Designing a nanobody against an Sm domain-containing protein

Target, an Sm domain-containing protein from the TACK group: MADAFAKEMAEILNELVIVEIVNGDKITGKLKAFDPKTFSIILEDVAVEGEVYKKLVISGNNIARLYLKEKKVDMEKLKEEIEKYFPKLVDYKKEIGVIMVMNRVRVTDKGVEGPPGPATEKVKKIFEEFMKGYKASQA

Starting nanobody, numbered sequentially rather than by an antibody scheme: EVQLVESGGGLVQAGGSLRLSCVASGITPNMEGFAWYRQPPGNERDWVATIFGKDPFFADSVKGRFTVSRDNAKNTLYLQMNSLEPEDTATYYCWDFDREIWGQGTLVTVSS

This is the structural model for those sequences.
Amino acid sequence: MADAFAKEMAEILNELVIVEIVNGDKITGKLKAFDPKTFSIILEDVAVEGEVYKKLVISGNNIARLYLKEKKVDMEKLKEEIEKYFPKLVDYKKEIGVIMVMNRVRVTDKGVEGPPGPATEKVKKIFEEFMKGYKASQA
Amino acid sequence: EVQLVESGGGLVQAGGSLRLSCVASGITPNMEGFAWYRQPPGNERDWVATIFGKDPFFADSVKGRFTVSRDNAKNTLYLQMNSLEPEDTATYYCWDFDREIWGQGTLVTVSS
Repeated sequence: MADAFAKEMAEILNELVIVEIVNGDKITGKLKAFDPKTFSIILEDVAVEGEVYKKLVISGNNIARLYLKEKKVDMEKLKEEIEKYFPKLVDYKKEIGVIMVMNRVRVTDKGVEGPPGPATEKVKKIFEEFMKGYKASQA
Repeated sequence: EVQLVESGGGLVQAGGSLRLSCVASGITPNMEGFAWYRQPPGNERDWVATIFGKDPFFADSVKGRFTVSRDNAKNTLYLQMNSLEPEDTATYYCWDFDREIWGQGTLVTVSS
């Protein structure tokens, strides 16, 4: 029981979290450390009233909730990455969140769809490498 | 270390044909994908044709007039241009999708 909770908390270290204080205030920062005895935490890069603090310690007694929210995929950066390989062949339709490559291969934040063949596989490789780097940059 | 060299450009009358070559040197024998682009005088570089494996793709402006092929044994990409029009006047470049490199270009001039 306690080992499972500590394991889950350790897995979200260095992730961006939203901490709700018992008074209702919400504080956003990178989870740097936690004390399993008191559930006190250390956040990094915390913005409060226009100031950025390198570290903020929050007493466990004052924590109501802690949220982990995944960032949305930056489709503009993904379009730019694909366009390095496919100059002038990439059309990003922002209003529907779709990137079209050679008017044949469809890319969304969920993946790549297209006719079987080397062009679709190339786009899939670019997407997979982008997603690996994207997740690594969030850590 | 890796270079793309285009050749076969020149002056041709409208309605004529030309065959361009792009030779890859210092390169892997199995090229995944290549493309032809062209830059008309005073304009941006535009896409013309692509070949991935054996699958050719063409810009609408050249469909039915141009064909693209490759000879992997010679590391050479070809562009066959038929029914040439003055609007086809440009410097033609080849592009390697894996190495993200351009050739130096070959000039095609189509006179009316």

All structures and binding effects described here come from prediction, not measurement.

1. The binder with T50S/F97L should bind the target less avidly than the starting design, which remains the current lead. Binder T50, in CDR2, only grazes target L89, while F97, in CDR3, rests against target Y85, F86 and L89. Both replacements are smaller, and leucine may cover this hydrophobic patch less well. The candidate has no reliable modelled position, however, and the two effects cannot be separated.

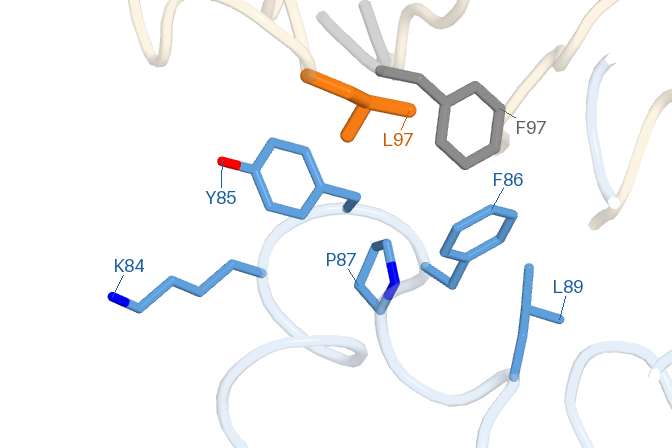
F97L near target Y85, F86 and L89, with the old side chain gray, the new one orange and target residues blue. Dashes in these pictures mark polar contacts in a single prediction; a bond that most other predictions lack is treated as absent in the text.

2. In the modelled complex, the E32Y/F57Y/E100N variant is predicted to bind less favorably than the current lead. In the lead, E32 in CDR1 has no lasting target contact, F57 in CDR2 lies against target M102 and R104, and E100 in CDR3 touches and hydrogen-bonds to target Y85. The candidate's placement is too uncertain to show which mutation matters, and none is kept.

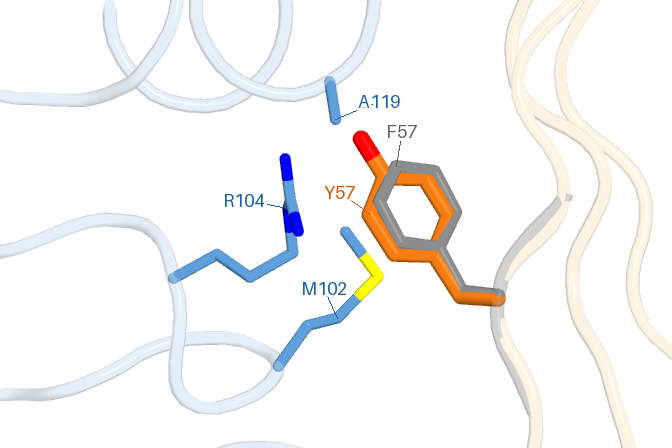
F57Y near target M102, R104 and A119, with the variant laid onto the earlier design's pose.

3. There is reason to expect that F97L/D98L makes binding weaker, so the lead is unchanged. Besides losing the F97 ring, the binder loses the CDR3 carboxylate that forms a salt bridge with target K122. Leucine cannot pair with a lysine's charge, which is a plausible cost, but there is no dependable model of the complex to confirm it.

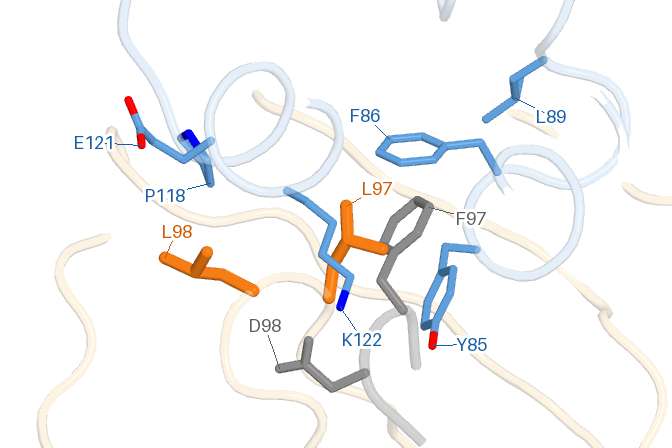
F97L/D98L near target Y85, F86, L89 and K122.

4. In terms of predicted binding, E100L is a large improvement and becomes the current lead. Leucine gives up the hydrogen bond to target Y85 but stays against that helix residue. Elsewhere, binder T50 settles against target M102, and the F97 backbone gains a hydrogen bond to target K122. A nonpolar side chain probably suits the tyrosine ring better than a carboxylate, which is costly to strip of water. A hydrogen bond is not always worth keeping.

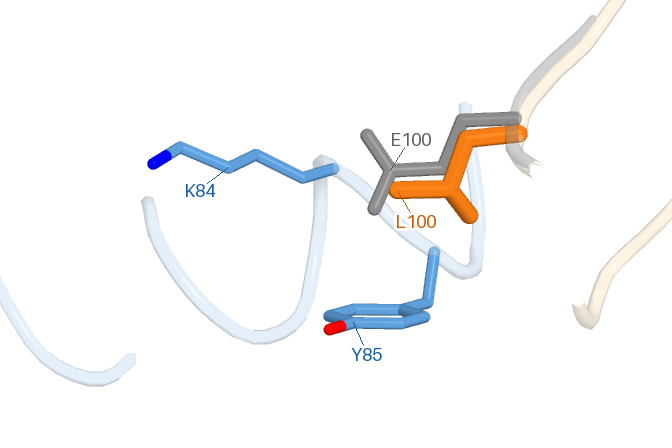
E100L beside target K84 and Y85.

5. Applied to the current lead, F52V/L100Y is predicted to disfavor binding strongly, and it is dropped. Binder F52, in CDR2, spans target F86, M102, P118 and A119, while L100 leans on target Y85. Valine may leave the first patch uncovered, and tyrosine may fit poorly at the second. Both ideas are tentative, because the candidate cannot be placed with confidence.

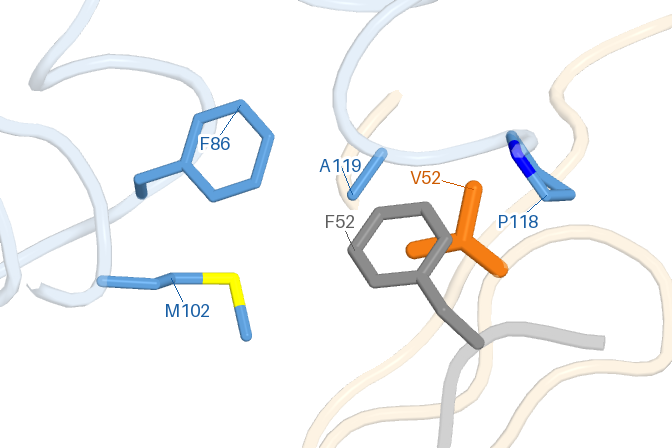
F52V near target F86, M102, P118 and A119.

6. With M31N/F34L/F58Y, the nanobody is likely a better binder than the current lead, and all three mutations carry forward. Positions 31 and 34 lie in CDR1, and 58 lies in CDR2. None keeps a stable contact with the target before or after, so contacts do not explain the gain. An indirect effect on loop shape is possible.

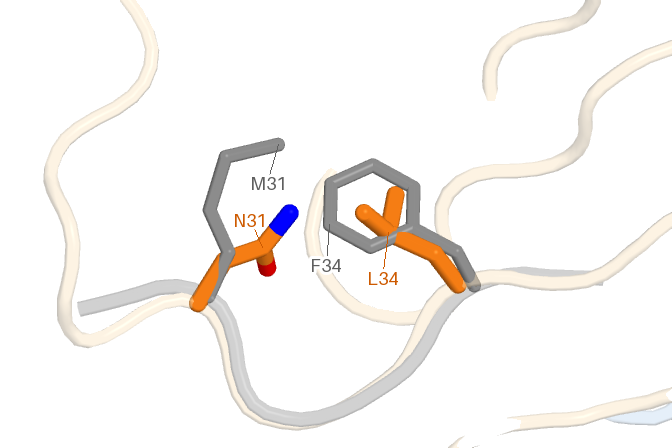
M31N/F34L, with no target residue close enough to be drawn.

7. The binder with F57Y/L100D should bind far less avidly than the current lead, which stays. F57Y adds a hydroxyl to the ring beside target M102 and R104. L100D returns a carboxylate to the position facing target Y85. A penalty for that charge would agree with candidate 4, although this paired change yields no trustworthy binding geometry.

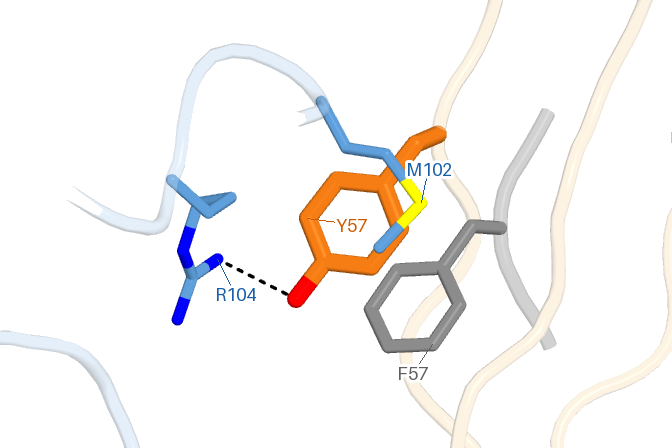
F57Y beside target M102 and R104.

8. In complex with the target, the E32L/F52D variant is predicted to bind more favorably than the current lead and replaces it. Binder E32 has no persistent contact, but L32 reaches target F86, P118 and A119, much of the surface that F52 covered. D52 touches target R104 and A119, forming a salt bridge with the arginine and a hydrogen bond to the alanine's backbone. Binder D55 also pairs with R104, while F97 loses contact with target Y85. The mutations appear to divide the work, with leucine covering the hydrophobic patch and aspartate serving the polar groups beside it. Neither is tested alone.

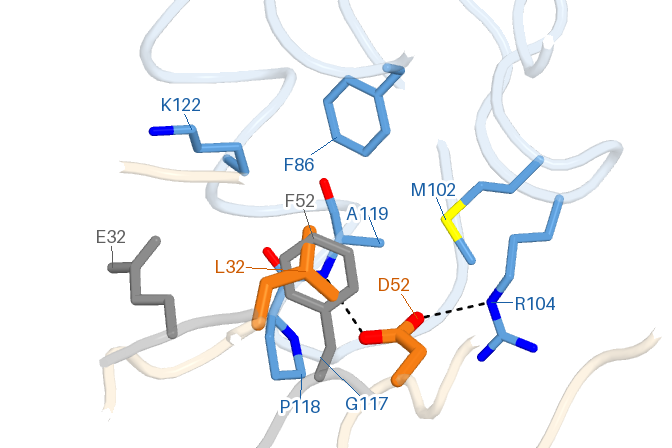
E32L/F52D among target F86, M102, R104, P118 and A119.

9. F57Y/R99N can be expected to make binding weaker, and it is set aside. Y57 keeps the contacts with target M102 and R104 and adds a hydrogen bond to R104. Position 99, in CDR3, has no regular contact in either form. Binder L32 loses target F86 and A119, F97 trades target L89 for Y85 and K122, and T50 gains contact with target M102. This rearrangement may outweigh the new bond.

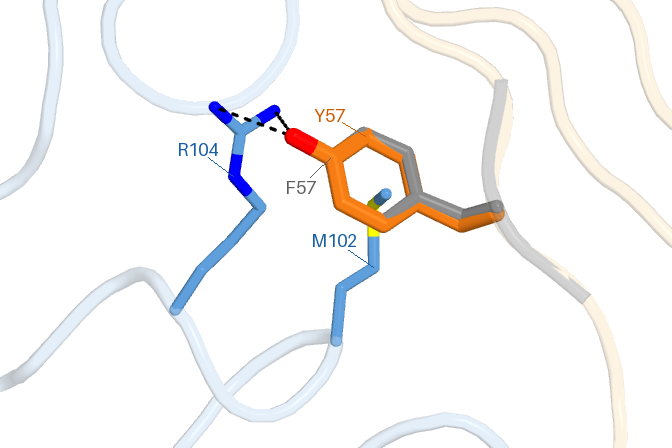
F57Y next to target M102 and R104.

10. For predicted binding, T50V/D55N/F57Y is neither a gain nor a loss, so the current lead stands. In CDR2, V50 meets target M102 more fully than threonine did, while neutral N55 forfeits the salt bridge with target R104. Y57 hydrogen-bonds to R104 but leaves M102. In the framework, binder D46 comes to rest against target K88, while binder Y37 loses its packing there. The gains and losses plausibly cancel.

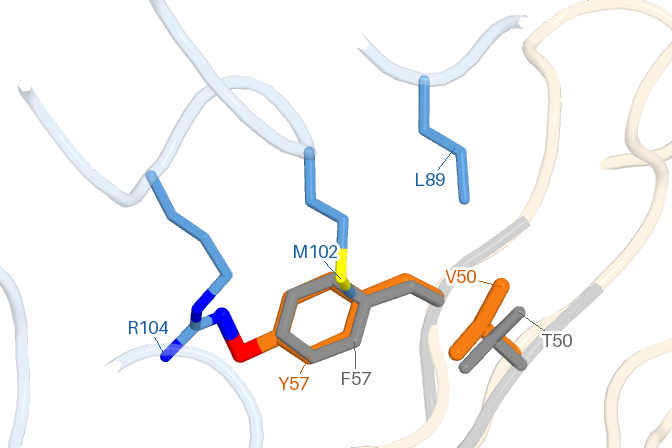
T50V/F57Y near target L89, M102 and R104.

11. Applied to the current lead, G53V is predicted to disfavor binding and is not kept. This CDR2 glycine only brushes target P118, whereas valine presses against it. Neighboring binder D52 loses its contact and backbone hydrogen bond with target A119, and Y37 loses its packing against target K88. The branched side chain probably crowds the loop or restricts its shape, so that added contact costs more than it brings.

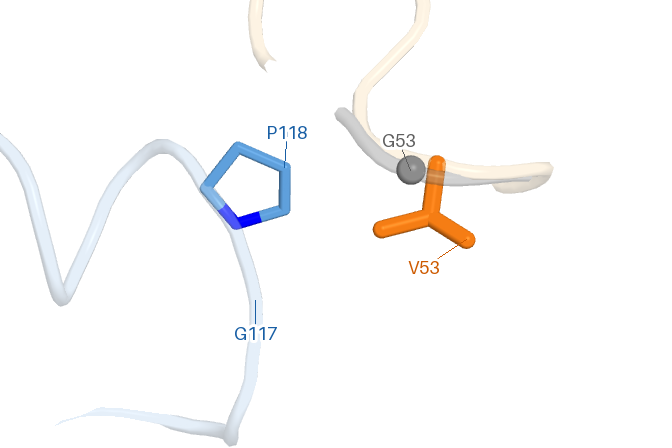
G53V beside target G117 and P118.

12. With N30S/F57Y, the binder is likely on par with the current lead, which is retained. Position 30, in CDR1, stays out of sustained contact. Y57 remains against target M102 and hydrogen-bonds to its backbone, but no longer lies against target R104. Together with candidates 9 and 10, this suggests that the hydroxyl can find partners without giving a clear advantage.

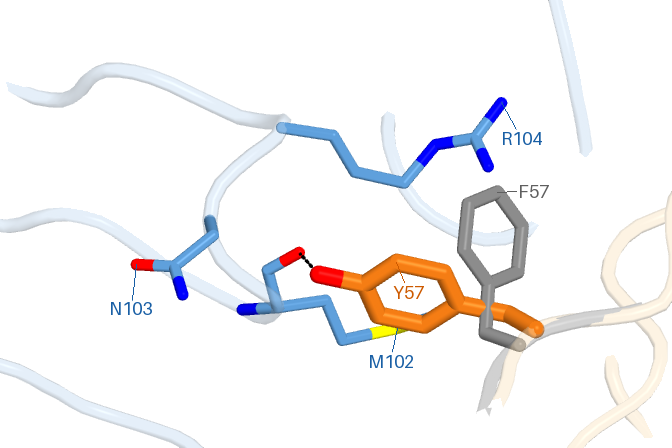
F57Y near target M102, N103 and R104.

13. The binder with D52E/D98L should bind much less avidly than the current lead, and both mutations are discarded. The longer E52 keeps the hydrogen bond to the backbone of target A119, but lies along G117, P118 and A119 and loses the salt bridge with R104. L98 touches target K122 without pairing with its charge. Binder L32 leaves target F86, P118 and A119 as F97 moves onto the latter two. Losing both salt bridges and the L32 contacts probably accounts for the drop.

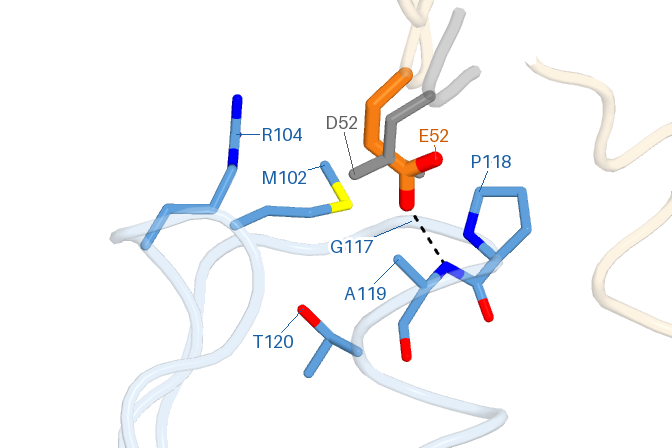
D52E near target R104, G117, P118 and A119.

14. From the modelled complex, the D98S variant is expected to bind less favorably than the current lead, which again stays. A backbone hydrogen bond replaces the salt bridge with target K122. As in candidate 13, binder L32 loses its patch and F97 shifts toward target P118 and A119; T50 also gains contact with target M102. This single mutation suggests that D98 both pairs with the helix lysine and helps keep nearby binder residues in position.

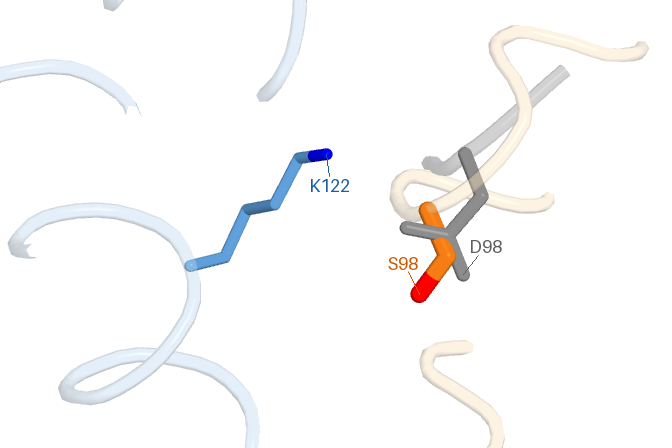
D98S beside target K122.

15. There is reason to expect that F97H/L100F makes binding far weaker, so neither mutation is adopted. The more polar H97 keeps target F86, loses L89, and touches Y85 and K122. The bulkier F100 reaches target K84 as well as Y85, while binder W95 loses its packing against Y85. Histidine may suit the hydrophobic patch poorly, or phenylalanine may disturb W95; the pair cannot tell us which.

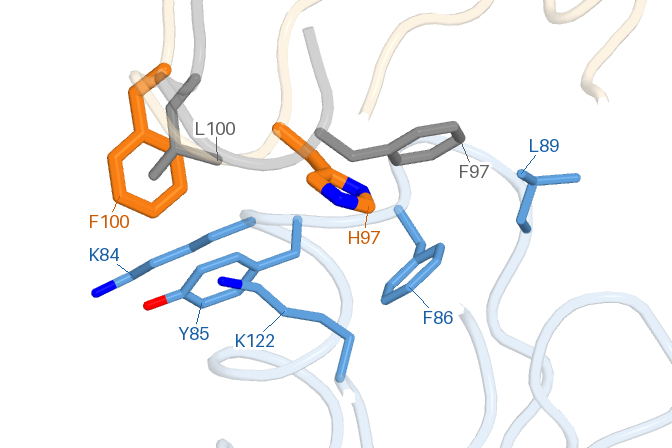
F97H/L100F among target K84, Y85, F86, L89 and K122.

The best design overall is candidate 8, which carries M31N/E32L/F34L/F52D/F58Y/E100L. It is predicted to bind far better than the starting nanobody, with a confidently modelled interface.

Final sequence: EVQLVESGGGLVQAGGSLRLSCVASGITPNNLGLAWYRQPPGNERDWVATIDGKDPFYADSVKGRFTVSRDNAKNTLYLQMNSLEPEDTATYYCWDFDRLIWGQGTLVTVSS

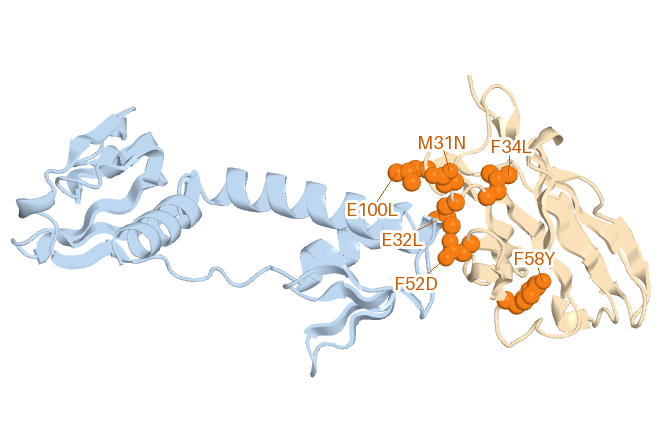
The whole final complex, with the target pale blue, the binder pale orange and side chains that differ from the start as orange spheres.

The predictions favor hydrophobic cover for the target's nonpolar surfaces. Binder L100 lies against target Y85, and this leucine gives the clearest single gain. Binder L32 covers target F86, P118 and A119, F97 covers target F86 and L89, and F57 meets target M102 and R104, where tyrosine seems tolerable but offers no clear benefit.

They also favor acidic side chains opposite the target's positive charges: binder D52 and D55 at target R104, and D98 at target K122. Aspartate at 52 is supported only together with L32, and D55 can be lost without net cost when other mutations accompany it.

The remaining contacts are never mutated, so their preferences are untested. Binder Y37, W95 and W102 surround target P87, with Y37 and W95 hydrogen-bonding to the backbones of target P87 and Y85, respectively. Binder E44 pairs with target K88, and W47 touches target L89.

The predictions argue against a carboxylate at binder position 100, valine in place of G53, and removal of the charge at 98. Candidates with leucine or histidine at 97, an aromatic ring at 100, or valine or glutamate at 52 also fare worse, though always alongside another mutation. A new contact appears worthwhile only when the surrounding contacts survive it.